Client: Which surface of the target, dUTP diphosphatase, does this antibody Fv cover?

Consultant: A patch of two loops and adjoining strands, mixing hydrophobic side chains with lysines. All structures and binding effects here are computed and would need checking by experiment.

Client: The target sequence is: MKIKLFQKDTKLPVKSHLPDSGFDIFMPCDLKLKALQTKTVGLNIGVMIPEGHAGMLVPRSSIAEKGLLIQTSIIDPDYTGEIHLIVTNCSFKTAKIKKGDRVCSLVAYSVLNPYLEIVEEFQKTDRGAKGLGSTGK

The starting Fv, numbered sequentially along each chain, is: VH: EVQLVESGGGLVQPGGSLRLSCAASGFTFSDYTMHWVRQATGKGLEWVSGINTYLYTGYPDSVKGRFTISRENAKNSLYLQMNSLRAGDTAVYYCARNLSPGNSDDQSMAVWGQGTTVTVSS VL: DIQMTQSPSTLSASVGDRVTITCRASQSVDSDLAWYQQKPGKAPKLLIYKASTLESGVPSRFSGSGSGTEFTLTISSLQPDDFATYYCKQYDEGNTFGQGTKVEIK

This is the structural model for those sequences.
Amino acid sequence: MKIKLFQKDTKLPVKSHLPDSGFDIFMPCDLKLKALQTKTVGLNIGVMIPEGHAGMLVPRSSIAEKGLLIQTSIIDPDYTGEIHLIVTNCSFKTAKIKKGDRVCSLVAYSVLNPYLEIVEEFQKTDRGAKGLGSTGK
Amino acid sequence: EVQLVESGGGLVQPGGSLRLSCAASGFTFSDYTMHWVRQATGKGLEWVSGINTYLYTGYPDSVKGRFTISRENAKNSLYLQMNSLRAGDTAVYYCARNLSPGNSDDQSMAVWGQGTTVTVSS
Amino acid sequence: DIQMTQSPSTLSASVGDRVTITCRASQSVDSDLAWYQQKPGKAPKLLIYKASTLESGVPSRFSGSGSGTEFTLTISSLQPDDFATYYCKQYDEGNTFGQGTKVEIK
Repeated sequence: MKIKLFQKDTKLPVKSHLPDSGFDIFMPCDLKLKALQTKTVGLNIGVMIPEGHAGMLVPRSSIAEKGLLIQTSIIDPDYTGEIHLIVTNCSFKTAKIKKGDRVCSLVAYSVLNPYLEIVEEFQKTDRGAKGLGSTGK
Repeated sequence: EVQLVESGGGLVQPGGSLRLSCAASGFTFSDYTMHWVRQATGKGLEWVSGINTYLYTGYPDSVKGRFTISRENAKNSLYLQMNSLRAGDTAVYYCARNLSPGNSDDQSMAVWGQGTTVTVSS
Repeated sequence: DIQMTQSPSTLSASVGDRVTITCRASQSVDSDLAWYQQKPGKAPKLLIYKASTLESGVPSRFSGSGSGTEFTLTISSLQPDDFATYYCKQYDEGNTFGQGTKVEIK
């Protein structure tokens, strides 16, 4: 997968563990988030996603534990612009992310491209329309 | 008209428990951060709890572990469960709403109820 | 918890006087500071938020200034309705009120 670094000092995303599917992305600048504040921050990288695939930004547990919600983003093969982080502080405390912190992961995955067929009824299956059990315990 | 009405205050012995309620009307309750603020007679204001629209809660050290804030958005109601009460918890307890809805950075308390009195005495 | 210290604790003034109340935070709270007015037996009323923004319906004789650790509430010409207790409150890290400043008739 081809990657563009938008700044000379941009740190290259890394895999934390060999079996991992995602690349850890580093925060390119310090960020301060007041309680309930949402910010959009450019991550100084762009990627060319292979055809038949999509990219996804996924949160890290260390960021989620601070009460920070990272918006999941889809990256299509035809998008070659800068990847942006959208983050909301859901806590009652000002949150800080330092330059160089691992802030999210980029995962590339295969996707189906089906045609939609409108139907009146589905074929019967063993599960049918059954969802969660009655108690959900 | 935006309104907050507190209830559930009363006289309780030290070590006892009490549950306060706040009924909200005139606005979309689920969109706002809510708070409890108390004031002892002749004393200043003290924030005692907050709960935001993501259900995250906040407490000062003075009440952490003893007080629990909760909300029922379907009932437009805010609650404060107070356990292990002490004489120092004697105060008027106010329900308060933030100025702006959840995604704003304006976190000032702009709407207040008239308060409910809690007395902790033997 | 962030500590908020107001001065003076009590202030005597006459109608028409310029009144200044100060508030000091134990650490920087940027501009996340509000001022409240409270009259006996009543709930607090929001006057100013973000250190200097007047709430809707608040008279223009009220003004706020400051950032970081030092903040000021000013009443340019005191009116009979302004005799009350005033509180600052930081909202950068949880919420902390100052101890209050009572403005009394001289």

Is it true that heavy-chain Tyr54Lys with Gly102Tyr would leave binding unaffected?

Consultant: No, predicted binding drops. These swaps put a charge in CDR-H2 and a ring in CDR-H3, but neither the start nor the variant docks convincingly, so contacts cannot explain it.

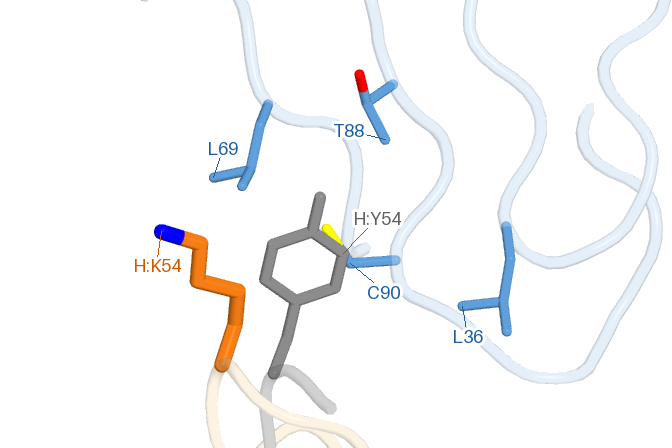
Heavy-chain Tyr54Lys near target Leu36, Thr88 and Cys90, with the old side chain gray, the new one orange and target residues blue. Only one of the repeated predictions is pictured each time, with dashes for its possible hydrogen bonds; the text follows the consensus of the predictions, so the two can differ.

Client: Evaluate heavy-chain Asn103His: better binder, worse binder, or equivalent?

Consultant: Equivalent, by prediction. This CDR-H3 position goes from having no reliable placement to grazing target Leu36, apparently too lightly to matter. The start remains the parent sequence.

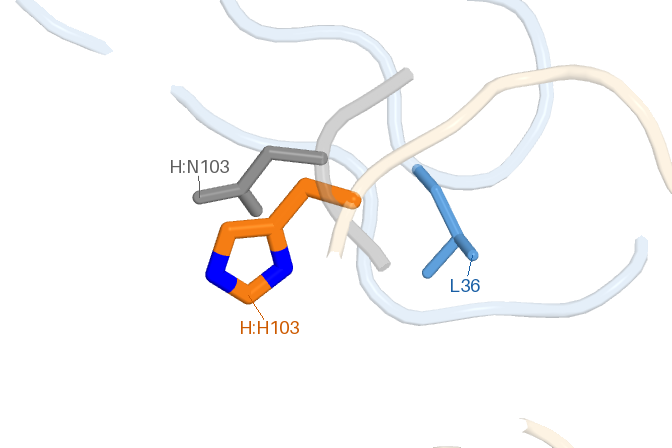
Heavy-chain Asn103His beside target Leu36.

Client: Is heavy-chain Tyr54Asp with light-chain Asp30Ser an upgrade?

Consultant: No, a predicted downgrade. CDR-H2 gains a negative charge and CDR-L1 loses one, with docking still uncertain. Both variants lacking heavy-chain Tyr54 fare worse, though each carries another swap.

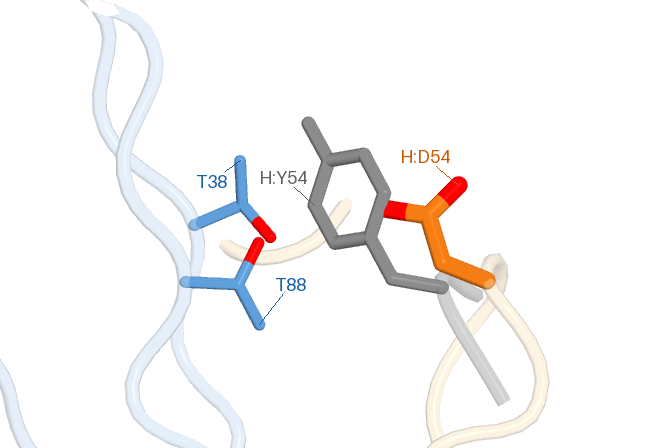
Heavy-chain Tyr54Asp near target Thr38 and Thr88, with the old binder overlaid on the new pose.

Client: Is heavy-chain Ile51Tyr with Asn103Ser an upgrade or a downgrade for binding?

Consultant: A predicted upgrade, and this becomes the parent sequence. A credible pose emerges, with Tyr51 in CDR-H2 brushing target Phe92 and Ser103 brushing target Leu36. Such light contacts suggest an effect on loop shape, and the credit belongs to the pair.

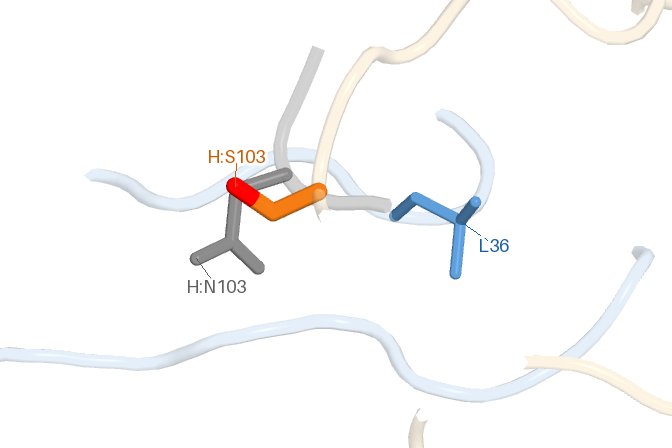
Heavy-chain Asn103Ser beside target Leu36.

Client: Say what heavy-chain Thr33Phe with Ser104Phe does to the interaction.

Consultant: It loosens the modelled interaction sharply. In the parent, Thr33 in CDR-H1 rests against target Phe92, and Ser104 in CDR-H3 skims target Leu36. With two phenylalanines the pose becomes unreliable, perhaps because one or both rings crowd the interface.

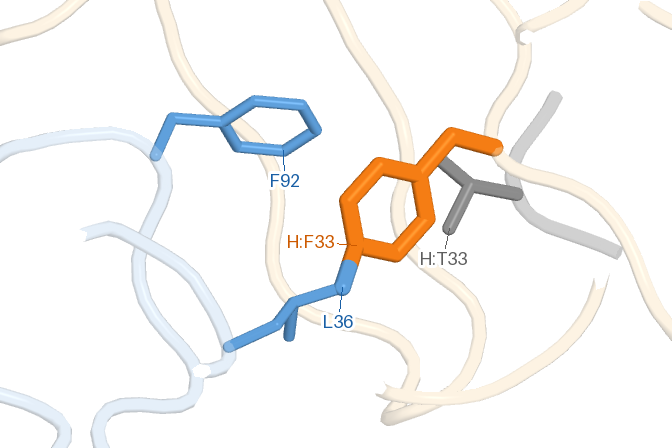
Heavy-chain Thr33Phe near target Leu36 and Phe92.

Client: Good or bad for binding: heavy-chain Ser104Leu with Gln107Asp?

Consultant: Very bad, in the prediction. The parent's Ser104 grazes target Leu36, and its Gln107 grazes target Ala35 and Phe92; the variant has no dependable placement. A carboxylate beside those nonpolar residues could be costly, but the leucine may also contribute.

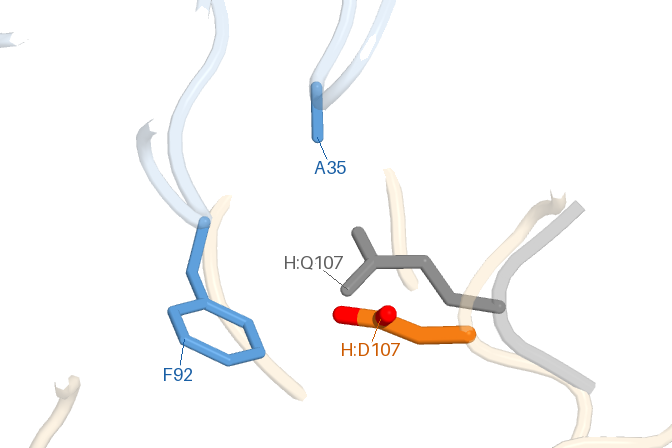
Heavy-chain Gln107Asp near target Ala35 and Phe92.

Client: Would heavy-chain Tyr51Ile with Asn52Gly leave binding unaffected?

Consultant: No, computed binding falls and the docking turns uncertain. Tyr51 only brushes target Phe92, but Asn52 lies against target Leu36 and Phe92 and hydrogen-bonds to the Cys90 backbone. Glycine has no side chain for either job, though reverting position 51 confounds the comparison.

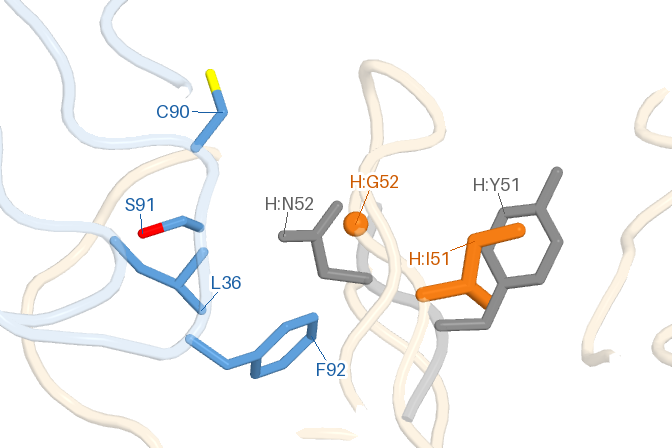
Heavy-chain Asn52Gly and Tyr51Ile near target Leu36, Cys90 and Phe92.

Client: Evaluate heavy-chain Tyr51Ile with Tyr54Ile: better, worse, or equivalent?

Consultant: A worse binder, as modelled, with no trustworthy pose. The parent's Tyr54 spreads across target Leu36, Thr88 and Cys90, which a branched isoleucine may cover less well. Tyr51's light touch on target Phe92 goes too, so the blame cannot be divided.

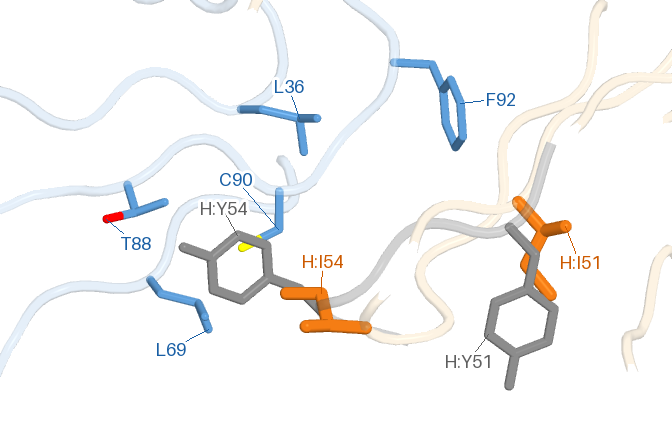
Heavy-chain Tyr54Ile and Tyr51Ile near target Leu36, Thr88, Cys90 and Phe92.

Client: Is heavy-chain Asn52Met with light-chain Asp92Gln an upgrade?

Consultant: No, a large predicted downgrade, and the pose is no longer credible. Methionine cannot replace Asn52's hydrogen bond to the target Cys90 backbone. In CDR-L3, Asp92 forms a salt bridge with target Lys34 and several hydrogen bonds with Thr94, and neutral glutamine cannot keep that bridge. Either loss could be responsible.

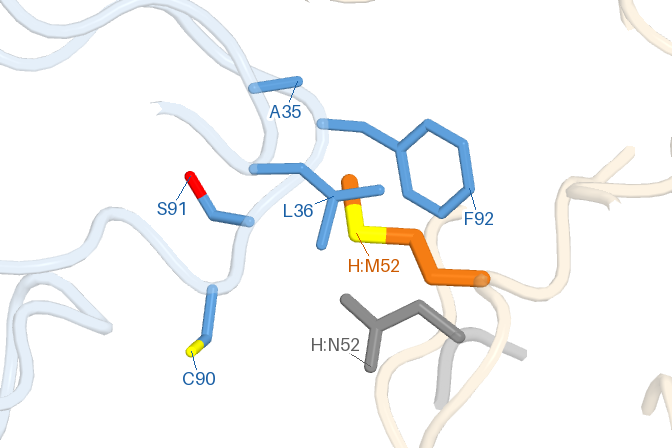
Heavy-chain Asn52Met near target Leu36, Cys90 and Phe92.

Client: Is the heavy-chain Asp105Tyr variant an upgrade or a downgrade?

Consultant: Neither; the prediction is a sideways move. Asp105 in CDR-H3 skims target Ala35 and Leu36, whereas tyrosine settles against Leu36 and Gln37. The extra contact brings no clear benefit, so the parent sequence stands.

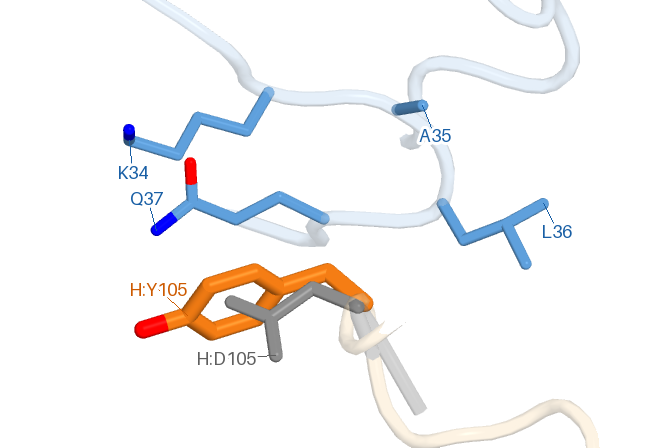
Heavy-chain Asp105Tyr near target Ala35, Leu36 and Gln37.

Client: Say what heavy-chain Tyr51Trp does to the interaction.

Consultant: It loosens the predicted interaction. Tyrosine just reaches target Phe92, while the tryptophan variant fails to dock convincingly. Aromatic character alone seems insufficient, and the larger ring may disturb CDR-H2.

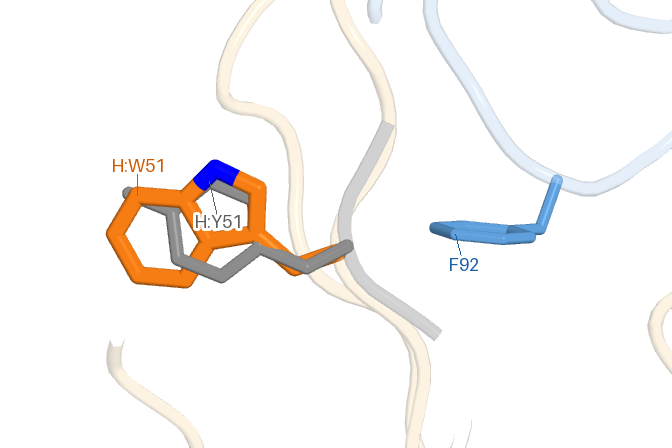
Heavy-chain Tyr51Trp near target Phe92.

Client: Good or bad for binding: light-chain Glu93Gln?

Consultant: Very good, by prediction, and it enters the parent sequence. Both side chains lie against target Lys93 from CDR-L3, but glutamine adds a hydrogen bond to the target Thr94 backbone. Its amide can donate to a carbonyl, as a carboxylate cannot, which plausibly explains the gain. Light-chain Asp30 loses its packing against target Lys34, yet the balance is strongly favorable.

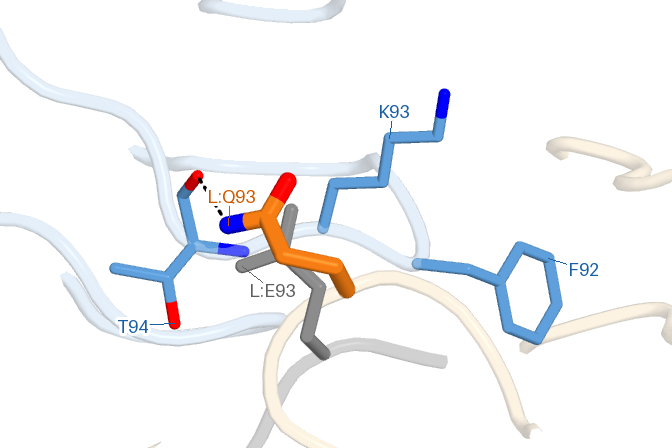
Light-chain Glu93Gln beside target Phe92, Lys93 and Thr94.

Client: Is it true that heavy-chain Ser103Asn with Asp105Tyr would leave binding unaffected?

Consultant: Yes, predicted binding is essentially unchanged. Ser103 now sits against target Leu36, which asparagine merely grazes. Asp105 has no consistent partner, while tyrosine leans on target Lys34 and Ala35. The changes may offset each other or simply matter little, and neither is kept.

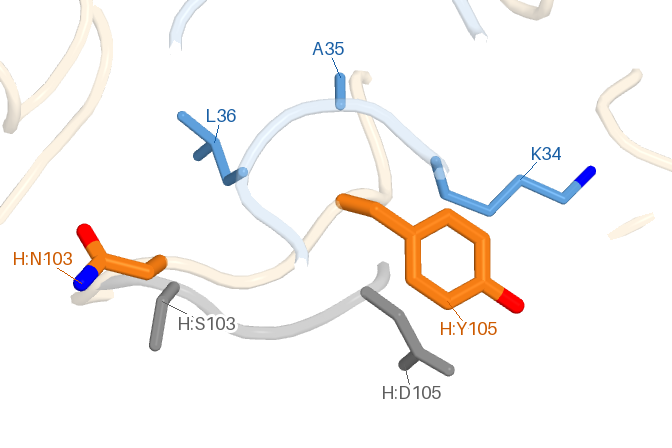
Heavy-chain Asp105Tyr and Ser103Asn near target Lys34, Ala35 and Leu36.

Client: Evaluate heavy-chain Gly58Asp with light-chain Gly94Ala: better, worse, or equivalent?

Consultant: A better binder in the model, and both swaps join the parent sequence. In CDR-H2, Asp58 presses against target Phe92, which glycine scarcely reaches. In CDR-L3, Ala94 keeps the backbone-to-backbone hydrogen bond with Phe92 and adds packing against target Lys93. Replacing glycines may fill gaps and steady the loops, but neither swap is tested alone.

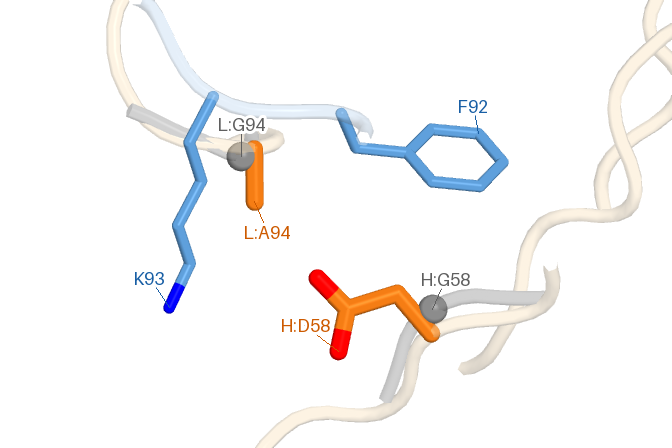
Light-chain Gly94Ala and heavy-chain Gly58Asp near target Phe92 and Lys93.

Client: Is heavy-chain Ser104Met with Gln107Met an upgrade?

Consultant: No, more of a predicted sidegrade, so the parent sequence stays. Both original residues skim target Ala35 and Leu36. Met104 brushes only Ala35, while Met107 nestles against Ala35, Leu36 and Phe92. Since methionine is tolerated here, size at position 104 seems an incomplete explanation for the earlier losses.

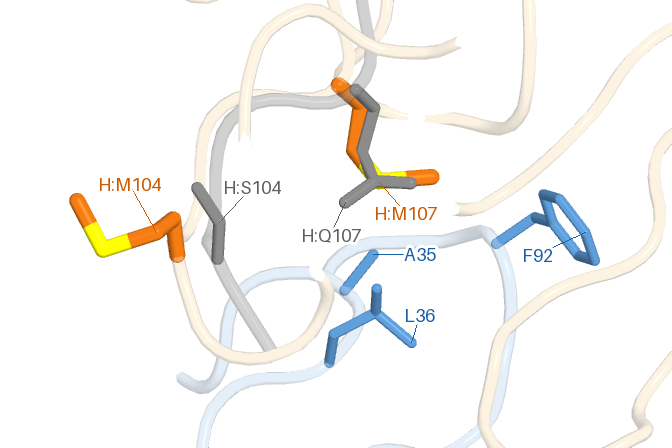
Heavy-chain Gln107Met and Ser104Met near target Ala35, Leu36 and Phe92.

Client: Which design comes out best overall?

Consultant: The one carrying heavy-chain Ile51Tyr, Gly58Asp and Asn103Ser with light-chain Glu93Gln and Gly94Ala. It is predicted to bind far better than the start, with moderate confidence in the interface.

Its sequence is: VH: EVQLVESGGGLVQPGGSLRLSCAASGFTFSDYTMHWVRQATGKGLEWVSGYNTYLYTDYPDSVKGRFTISRENAKNSLYLQMNSLRAGDTAVYYCARNLSPGSSDDQSMAVWGQGTTVTVSS VL: DIQMTQSPSTLSASVGDRVTITCRASQSVDSDLAWYQQKPGKAPKLLIYKASTLESGVPSRFSGSGSGTEFTLTISSLQPDDFATYYCKQYDQANTFGQGTKVEIK

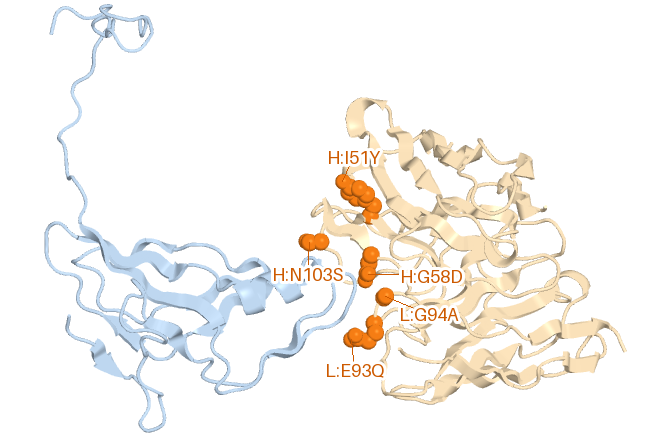
The final complex, with the target pale blue, the binder pale orange and side chains differing from the start as orange spheres.

Client: What does this target want from a binder?

Consultant: The predictions favor a close fit around target Phe92, supplied by heavy-chain Thr33, His35, Asn52 and Asp58. Heavy-chain Asn52 offers a compact amide to the target Cys90 backbone, Tyr54 lays a ring over Leu36, Thr88 and Cys90, and Tyr56 also covers Cys90.

On the light chain, they favor acidic Asp30, Asp32 and Asp92 around target Lys34, with Asp30 also pairing with Lys32. The target's Phe92 to Thr94 stretch suits backbone hydrogen bonding, with a neutral amide at light-chain 93 as the clearest single gain and a small alanine at 94.

They argue against tryptophan at heavy-chain 51. More tentatively, because these swaps come in pairs, avoid replacing heavy-chain Asn52, Tyr54 or light-chain Asp92, and avoid a ring at heavy-chain 33, phenylalanine or leucine at 104, or aspartate at 107. Extra packing from heavy-chain 105 or 107 brings no clear predicted reward.